Antibody Fv variants against a Bacteroidota transposase-family protein

The binder covered a patch of the target made of an exposed loop and neighbouring helices, lined with tyrosines, histidines, leucines and charged side chains. The target was a Bacteroidota protein annotated as "transposase and inactivated derivatives", possibly a single domain of it. All structures and all gains or losses in binding were computed, and none was checked by experiment.

Target: MAYNKKGYYKRAKALQELTARYYEPERHDRCYKWVWRKYVYPQFGICYHSYLRYLHTAVPGEAL

Starting Fv: VH: EVQLQQSGVELVRAGSSVKMSCKASGYTFTDSSINWVKQRPGQGLEWIGYNNAGSGYTAYNEKFKGKTTLTVDKSSSTAYMQLRSLTSEDSAVYFCARIPLRQVVQAMDYWGQGTTLTVSS VL: DIQMTQIPSSLSASLGDRVSISCRASQDIDVDLNWYQQKPDGTIKLLIYFADFLQSGVPSRFSGSGSGTDYSLTISNLEQEDIATYFCQQHDGLPYTFGGGTKLEIK

Predicted starting complex, target first:
Amino acid sequence: MAYNKKGYYKRAKALQELTARYYEPERHDRCYKWVWRKYVYPQFGICYHSYLRYLHTAVPGEAL
Amino acid sequence: EVQLQQSGVELVRAGSSVKMSCKASGYTFTDSSINWVKQRPGQGLEWIGYNNAGSGYTAYNEKFKGKTTLTVDKSSSTAYMQLRSLTSEDSAVYFCARIPLRQVVQAMDYWGQGTTLTVSS
Amino acid sequence: DIQMTQIPSSLSASLGDRVSISCRASQDIDVDLNWYQQKPDGTIKLLIYFADFLQSGVPSRFSGSGSGTDYSLTISNLEQEDIATYFCQQHDGLPYTFGGGTKLEIK
């Protein structure tokens, strides 16, 4: 359980950092789904809804 | 707590203009977009557009682009919507609502109470 | 524009019932869907975002589901305060668009 939580938080942090790099809240052409399609799915192979769950994960020092 | 306080009821004549306000409190105004939504009596909701309170960027529903002007005043934490060349079709309740920019929520999470506009001929 | 179709347009149910409201998009919106509640006094609040994320402060008897073009809002154990009109809204494309609403009444 503790190790699963660590791995889960590492992925959540990686996805949150990647999202902060490319997401632009004022641009619909740079939305969460665009970031997922361009950068997340090719690298991580997770579906869009799972990506959103990782973004909602409270990671110590990574609250959005 | 987050609040959006809208200006009061408007009764105006056709052909004139009106400007209504939406004052935000309880959060950092520039960390949101302010969205405007029209509801005619007994009908659904129509998205008019938004103003990013931080950057000033504005997007409009094409249907409303010639009818409306959306602005923000950062110093008073207030968003404004001006409607011009009023007709009876503009009679509605108009809501403002925020979309937070620093949270993973792409939804209007807090709404104003609405401003009722009645356009008389 | 993405069309949002809500069914039913009105619904009558008893206290304690479980009801579901359907929302269909004219194209795949892949969970870019929100649900709102408008009380009889006209006030509106967010219930569900990204199809099934529960907004803070919303009772857990509200839940959302769906994918692709088909979505639903489920209300368990209906209470008197649930008398309202419910709207879905997509944010996959601009302009943002709403379903036509479902007016819920308690018998």
């Amino acid at each position: 359980m503790a190790y699963n939580k660590k791995g889960y938080y590492k992925r959540a942090k990686a996805l949150q950092e990647l999202t902060a790099r490319y997401y632009e809240p004022e641009r619909h052409d740079r939305c969460y789904k665009w970031v997922w399609r361009k950068y997340v799915y090719p690298q991580f192979g997770i579906c869009y809804h799972s990506y959103l769950r990782y973004l909602h994960t409270a990671v110590p020092g990574e609250a959005l | 707590e987050v609040q959006l306080q809208q200006s009061g009821v408007e009764l105006v004549r056709a052909g004139s203009s009106v400007k209504m306000s939406c004052k935000a409190s309880g959060y950092t105004f520039t960390d949101s977009s302010i969205n405007w939504v029209k509801q005619r009596p007994g009908q659904g909701l129509e998205w008019i557009g938004y103003n990013n309170a931080g950057s000033g960027y504005t997007a409009y529903n094409e249907k409303f682009k010639g009818k409306t002007t959306l602005t923000v005043d950062k110093s008073s934490s207030t968003a404004y919507m001006q409607l011009r060349s009023l007709t009876s079709e503009d009679s509605a309740v108009y809501f403002c609502a925020r979309i937070p920019l620093r949270q993973v929520v792409q939804a209007m999470d807090y709404w104003g109470q609405g401003t009722t506009l009645t356009v008389s001929s | 524009d993405i069309q949002m179709t809500q069914i039913p347009s009105s619904l009558s149910a008893s206290l304690g019932d479980r009801v579901s409201i359907s929302c269909r998009a004219s194209q795949d919106i892949d969970v870019d869907l929100n649900w709102y509640q408008q009380k009889p006094d006209g006030t509106i609040k967010l219930l569900i975002y990204f199809a099934d994320f529960l907004q803070s402060g919303v009772p857990s008897r509200f839940s959302g589901s769906g994918s692709g073009t088909d979505y639903s809002l489920t209300i368990s154990n209906l209470e008197q305060e649930d008398i309202a009109t419910y709207f879905c809204q997509q944010h996959d494309g601009l302009p943002y668009t709403f379903g036509g609403g479902t007016k819920l009444e308690i018998k």

Numbering is sequential along each chain. Binder residues are marked VH or VL, and unmarked residues belong to the target. Each variant was built on the best design so far, and its changes were discarded unless noted.

The first variant changed VL Tyr49 to Arg, at a framework position whose tyrosine lay against His56 and hydrogen-bonded to it. Given this change, the variant was expected to fall far short of the starting design in binding. No reliable complex emerged. A flexible, charged chain was probably a poor substitute for an aromatic ring beside the histidine.

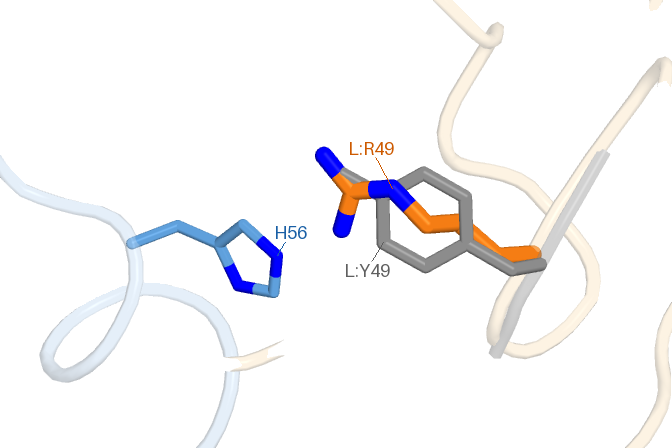
VL Tyr49 to Arg beside His56, overlaid on the earlier design's pose, with the old side chain gray, the new one orange and target residues blue. Throughout, dashed lines are the polar contacts of just the one model drawn; the text goes by what most predictions agree on, which may be fewer bonds.

VL Asp52 to Glu was paired with VL Gly93 to Tyr. The CDR-L2 aspartate hydrogen-bonded to His49 and formed a salt bridge with Arg53, while the CDR-L3 glycine only grazed His28. In silico, the pair lowered affinity sharply. The binding mode became uncertain, and either the longer acid or the bulky ring could have been responsible.

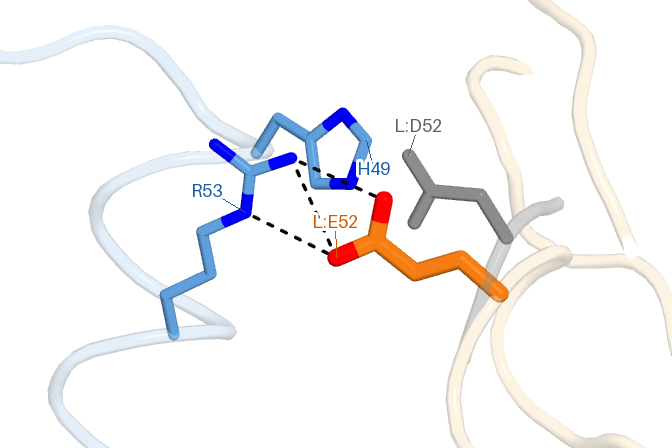
VL Asp52 to Glu, with His49 and Arg53.

VL Val31 to Met altered a CDR-L1 residue that rested against Tyr48 and His49. The model indicated severely impaired binding. It could not place the Fv with confidence, which suggested that a long, unbranched side chain fitted this helical surface badly.

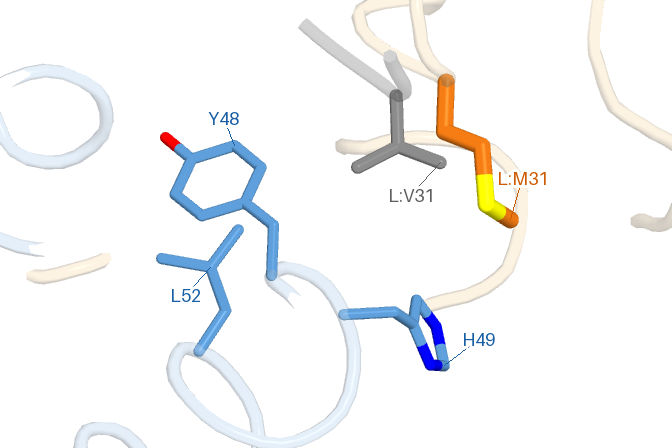
VL Val31 to Met, with Tyr48, His49 and Leu52.

Next door, VL Asp30 to Phe replaced a residue that touched Lys33 and Tyr48 and hydrogen-bonded to Lys33 through its backbone. With this change made, the starting design was predicted to remain by far the better binder. There was no dependable pose to inspect, but losing a negative charge near the lysine and adding a large ring were both plausible costs.

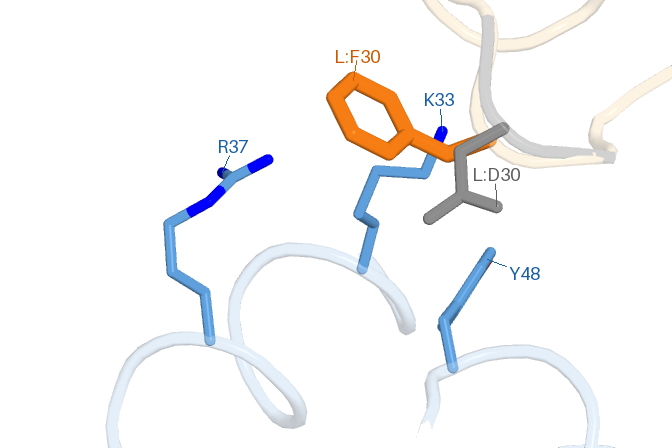
VL Asp30 to Phe, overlaid on the earlier design's pose, with Lys33, Arg37 and Tyr48.

VL Val31 to Ile returned to the valine lying against Tyr48 and His49. This variant was expected to surpass the starting design in binding, and it became the best design so far. Isoleucine kept both contacts and reached Leu52, while VL Asp52 settled against His49 and VL Asp30 drew away from Tyr48. Unlike methionine, it preserved valine's branching close to the backbone, so its extra carbon probably filled space without disturbing the fit.

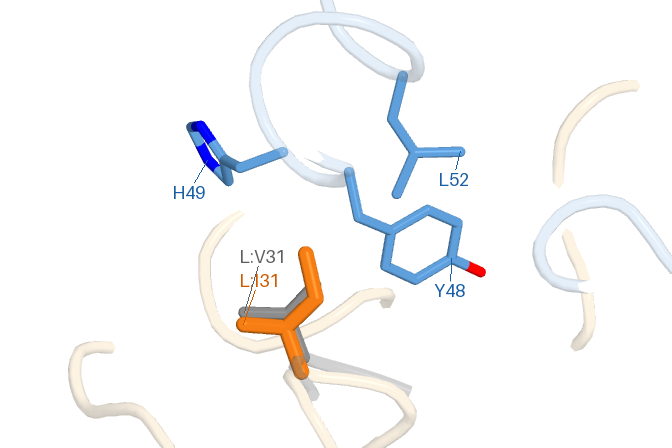
VL Val31 to Ile, with Tyr48, His49 and Leu52.

In CDR-H2, VH Asn52 to Gly removed a side chain that leaned on Glu26. In silico, this raised affinity, and the change was kept. Glycine itself hardly met Glu26, but VH Tyr57 gained contact with Glu26 and Arg27, and VH Leu101 with Glu26, although VL Asp30 no longer lay against Lys33. Removing the asparagine seemed to let its neighbours close around the target loop.

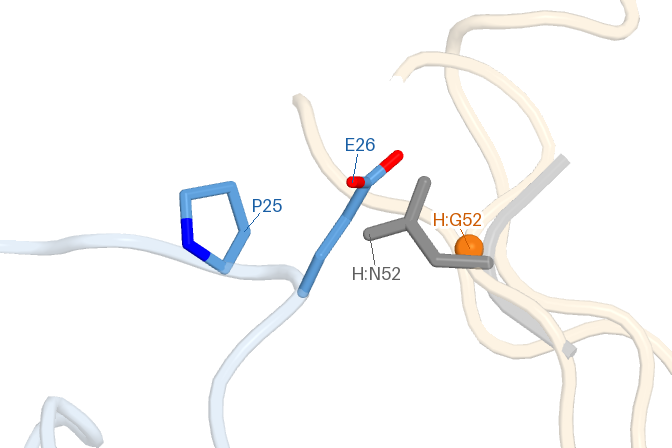
VH Asn52 to Gly, with Pro25 and Glu26.

VH Val105 to Ile and VH Gln106 to Arg came together in CDR-H3. The valine had no stable target contact, and the glutamine only brushed His28, Cys31 and Tyr32. The model indicated improved binding, and both changes were carried forward. Arginine hydrogen-bonded to Tyr23 and the Pro25 backbone and lay along Tyr32, which isoleucine merely skimmed. Arginine's reach and hydrogen-bond donors offered a likely explanation, though neither change was tried alone.

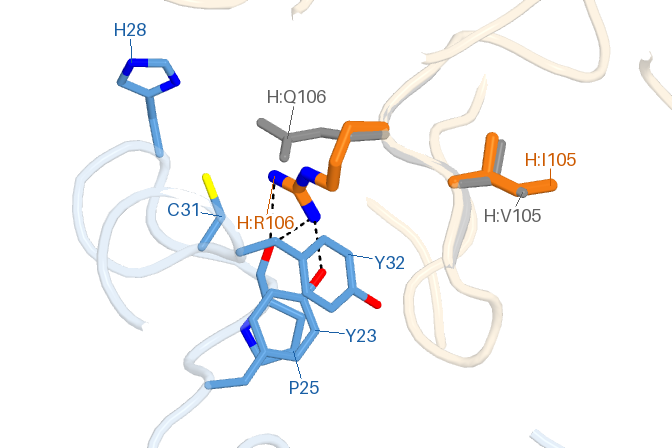
VH Val105 to Ile and VH Gln106 to Arg, with Tyr23, Pro25, His28, Cys31 and Tyr32.

VL Tyr49 to Gln revisited the framework tyrosine hydrogen-bonded to His56. The best design so far was predicted to remain much the stronger binder. Glutamine kept that bond and VL Phe53 gained contact with His49, but VH Tyr50 lost its hold on Glu26 and His28, and VH Gly54 its bond to Glu26. Since arginine had also fared badly here, the ring may have helped seat the whole Fv.

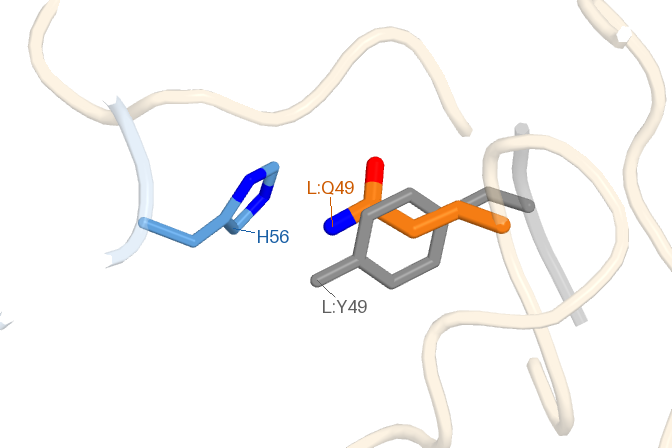
VL Tyr49 to Gln, with His56.

VH Gly54 to His was combined with VL Ile31 to Thr. The glycine's backbone bonded to Glu26, and the isoleucine lay against Tyr48, His49 and Leu52. Given both changes, binding was expected to fall far short of the best design so far. Histidine kept the backbone bond. Threonine hydrogen-bonded to His49 but gave up Tyr48 and Leu52, and VH Gln103 lost a backbone bond to Tyr32. Reduced nonpolar contact was a likely cost, though the histidine may have contributed.

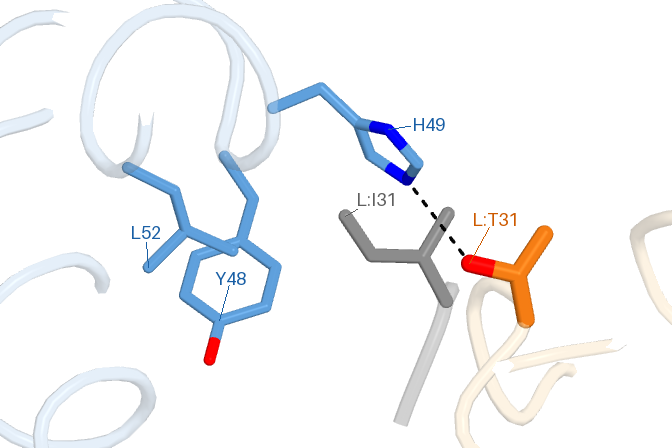
VL Ile31 to Thr, with Tyr48, His49 and Leu52.

VH Val104 to Gly came with VL Gly93 to Ser. The valine nestled among Tyr32, Leu55 and His56, with a backbone bond to His56, while VL Gly93 grazed His28. In silico, the pair lowered affinity. Serine still only grazed His28, and the new glycine lost the valine's hold on the helices. VH Arg106 left Tyr23 and Tyr32 for the Arg27 backbone, suggesting that CDR-H3 had shifted without its nonpolar anchor.

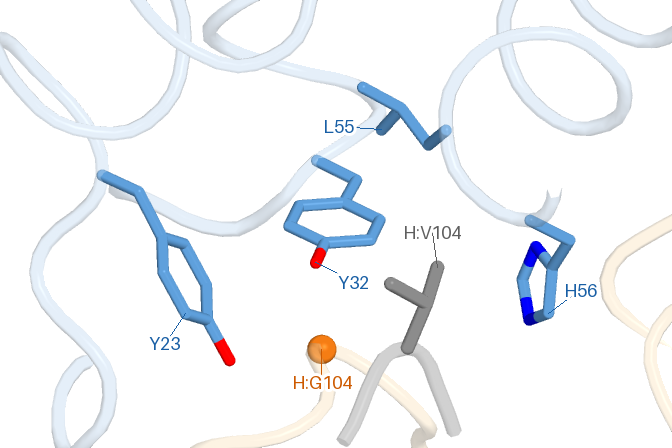
VH Val104 to Gly, with Tyr23, Tyr32, Leu55 and His56.

VH Ser55 to Asp was paired with VH Val104 to Pro. The serine bonded to Glu26 through both side chain and backbone, and the valine sat against Tyr32, Leu55 and His56. The model indicated essentially unaltered binding. Proline lost Tyr32 but kept Leu55 and His56, including the backbone bond. Aspartate put a like charge beside Glu26, yet VH Gly56 and VH Tyr57 gained backbone bonds to that glutamate. Gains and losses may have cancelled.

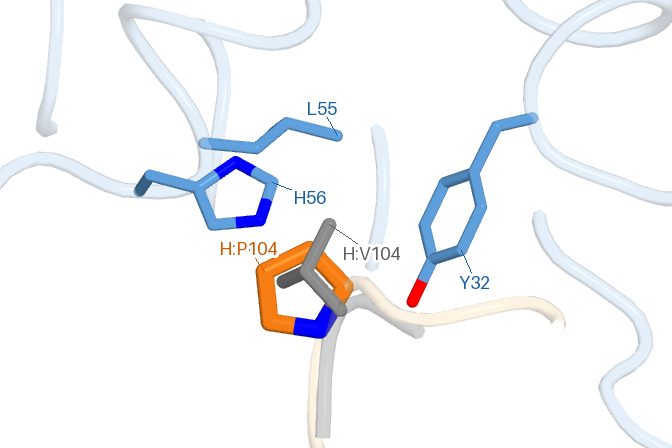
VH Val104 to Pro, with Tyr32, Leu55 and His56.

VH Ser55 to Ala and VH Leu101 to His replaced the serine bonded to Glu26 and a leucine touching Pro25 and Glu26. With these changes, the best design so far was predicted to be outperformed, and both were kept. Histidine retained the leucine's contacts. Alanine kept only the backbone bond, but VH Gly56 and VH Tyr57 again added theirs to Glu26. Elsewhere, bonds to His28 and Tyr32 were lost. A closer backbone cradle around Glu26 may have outweighed those losses, though the credit could not be divided between the changes.

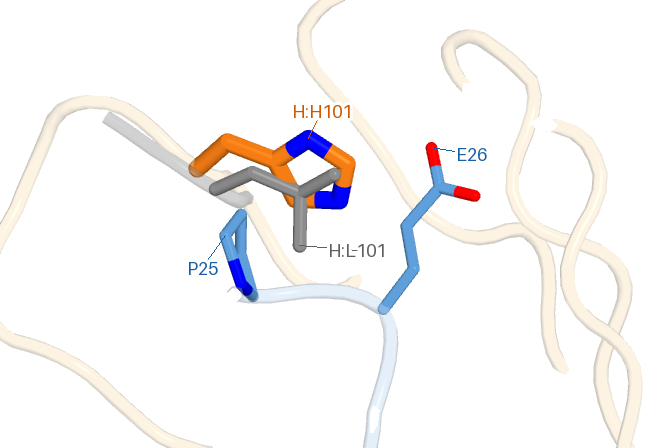
VH Leu101 to His, with Pro25 and Glu26.

VH Gly52 to Pro was combined with VL Asp30 to Arg. The glycine sat at the fringe of Glu26, and the aspartate contacted Lys33 and Tyr48. This variant was expected to fall far below the best design so far in binding. No trustworthy complex was obtained. Proline could have distorted CDR-H2, arginine could have repelled Lys33, or both.

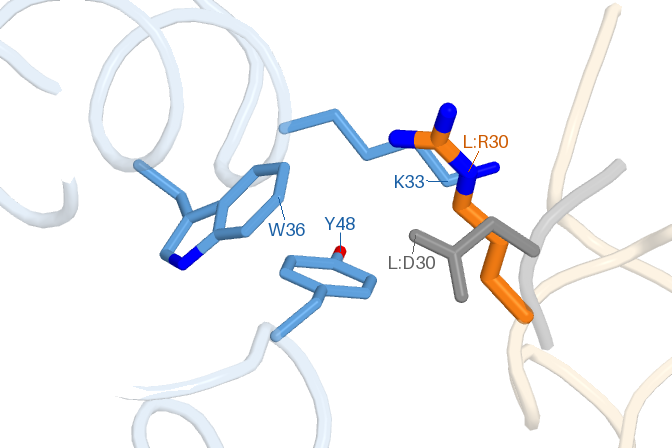
VL Asp30 to Arg, with Lys33, Trp36 and Tyr48.

VL Asp92 to Gly changed a CDR-L3 residue with a salt bridge to Lys33 and a backbone bond to His28. In silico, affinity stayed about the same. Both interactions disappeared, leaving a faint contact with His28. This salt bridge was apparently dispensable, perhaps because CDR-L1 also held the lysine.

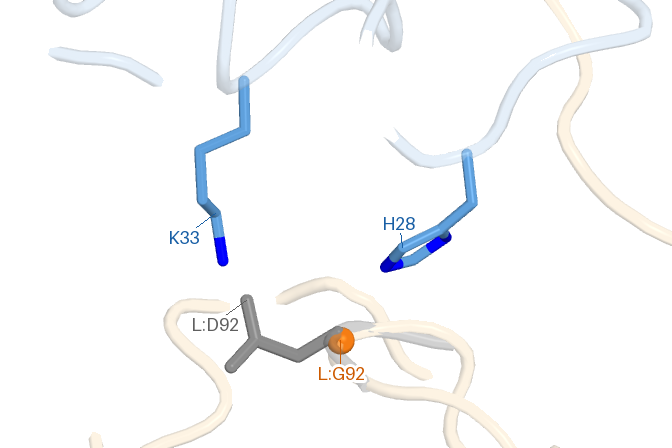
VL Asp92 to Gly, with His28 and Lys33.

VH Tyr57 to Phe removed the hydroxyl from a residue that lay against Glu26 and Arg27 and bonded to Glu26 through its backbone. The model indicated little change in binding. Phenylalanine preserved all of these contacts, so the hydroxyl seemed to add little.

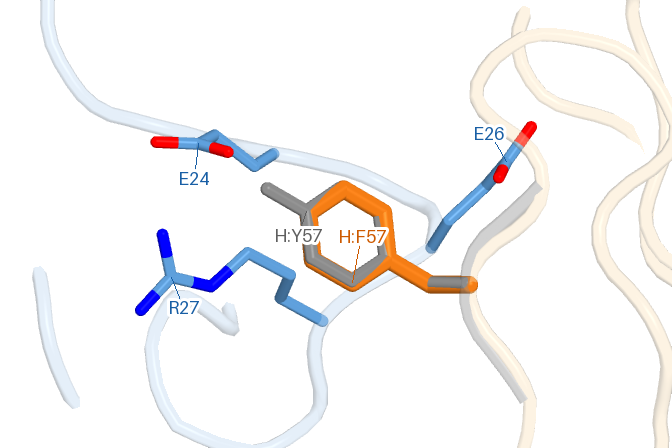
VH Tyr57 to Phe, with Glu24, Glu26 and Arg27.

VL Asp32 to Val replaced a CDR-L1 acid that formed a salt bridge with Lys33 and both touched and hydrogen-bonded to Tyr48. The best design so far was predicted to stay far ahead as a binder. Valine scarcely reached Tyr48, and VL Ile29 and VL Asp30 lost their backbone bonds to Lys33, although VL Tyr96 gained contact with His28. The aspartate probably positioned the lysine for the rest of the loop.

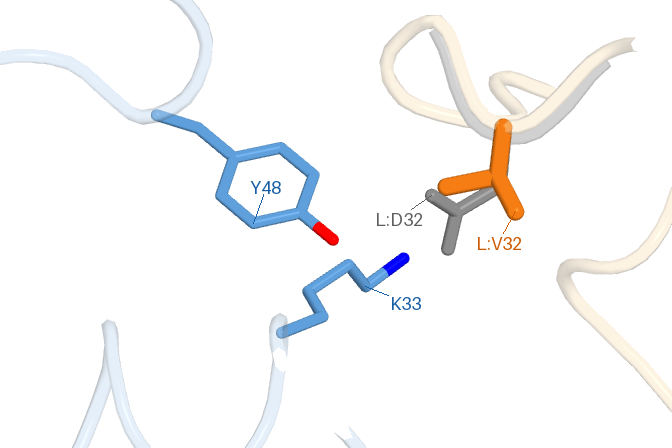
VL Asp32 to Val, with Lys33 and Tyr48.

VH Ser33 to Asn came with VL Phe50 to Tyr. The CDR-H1 serine brushed Pro25 and Glu26, and the CDR-L2 phenylalanine lay against Tyr32, Leu52 and His56. Given this pair, the variant was expected to roughly equal the best design so far in binding. Asparagine bonded to the Pro25 backbone and touched Glu26, while tyrosine kept Leu52 and His56 but lost Tyr32. The effects may have been small or offsetting.

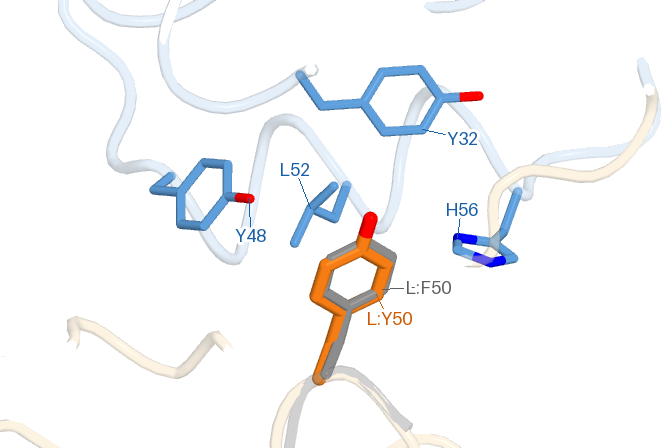
VL Phe50 to Tyr, with Tyr32, Tyr48, Leu52 and His56.

VL Ile29 to Ala and VL Asp30 to Pro changed neighbours whose backbones both bonded to Lys33, with the aspartate also lying against Lys33 and Tyr48. In silico, the pair lowered affinity greatly. Alanine kept its bond, but proline made only slight contact with Lys33, and VL Asp52 eased away from His49. Losing the acid and constraining the backbone may have loosened the grip on the lysine, though the smaller alanine could also have unsettled the loop.

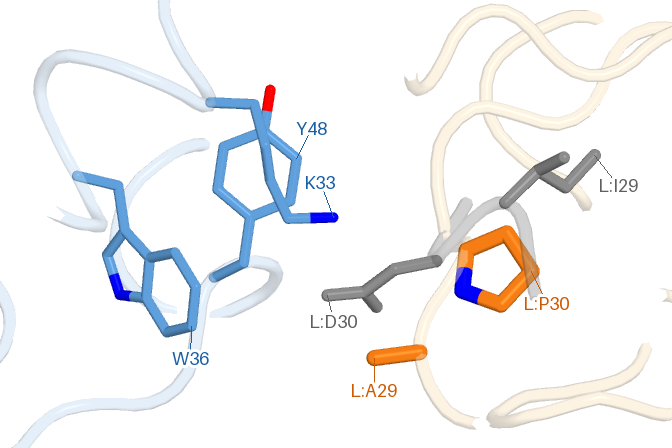
VL Ile29 to Ala and VL Asp30 to Pro, with Lys33, Trp36 and Tyr48.

The best design overall carried VL Val31 to Ile, VH Asn52 to Gly, VH Val105 to Ile, VH Gln106 to Arg, VH Ser55 to Ala and VH Leu101 to His. It was predicted to bind far better than the starting Fv, with a confidently modelled interface.

Final Fv: VH: EVQLQQSGVELVRAGSSVKMSCKASGYTFTDSSINWVKQRPGQGLEWIGYNGAGAGYTAYNEKFKGKTTLTVDKSSSTAYMQLRSLTSEDSAVYFCARIPHRQVIRAMDYWGQGTTLTVSS VL: DIQMTQIPSSLSASLGDRVSISCRASQDIDIDLNWYQQKPDGTIKLLIYFADFLQSGVPSRFSGSGSGTDYSLTISNLEQEDIATYFCQQHDGLPYTFGGGTKLEIK

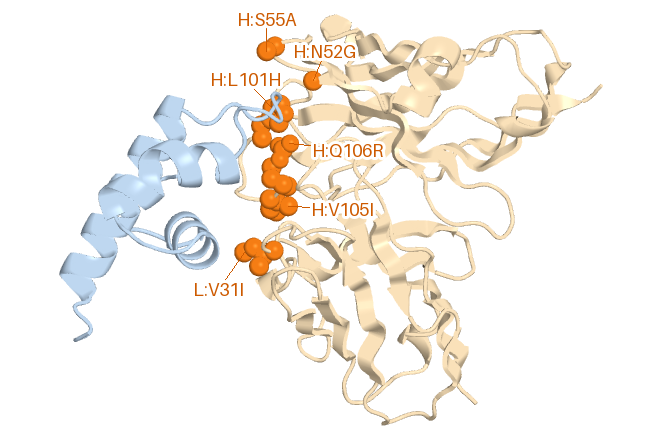
The whole final complex, with the target pale blue, the binder pale orange and side chains that differ from the start as orange spheres.

Along the target loop, the predictions favored small CDR-H2 residues, as in VH Gly52 and VH Ala55, with the backbone from VH Gly54 to VH Tyr57 cradling Glu26. Either tyrosine or phenylalanine served at VH 57. The favored CDR-H3 had VH His101 against Pro25 and Glu26, a compact nonpolar residue at VH 104 against Leu55 and His56, and VH Arg106 reaching Tyr23, Pro25 and Tyr32, although these were only ever varied in pairs.

On the helices, the predictions favored aspartates at VL 30 and VL 32 around Lys33, whereas the one at VL 92 was optional. They preferred a branched nonpolar residue at VL 31, isoleucine above valine, against Tyr48, His49 and Leu52. Aromatic rings at VL 49, VL 50 and VL 53 covered the surface around His56, with VL Asp52 bonded to His49. The clearest things to avoid were arginine or glutamine at VL 49, methionine at VL 31, and a nonpolar residue in place of either CDR-L1 aspartate.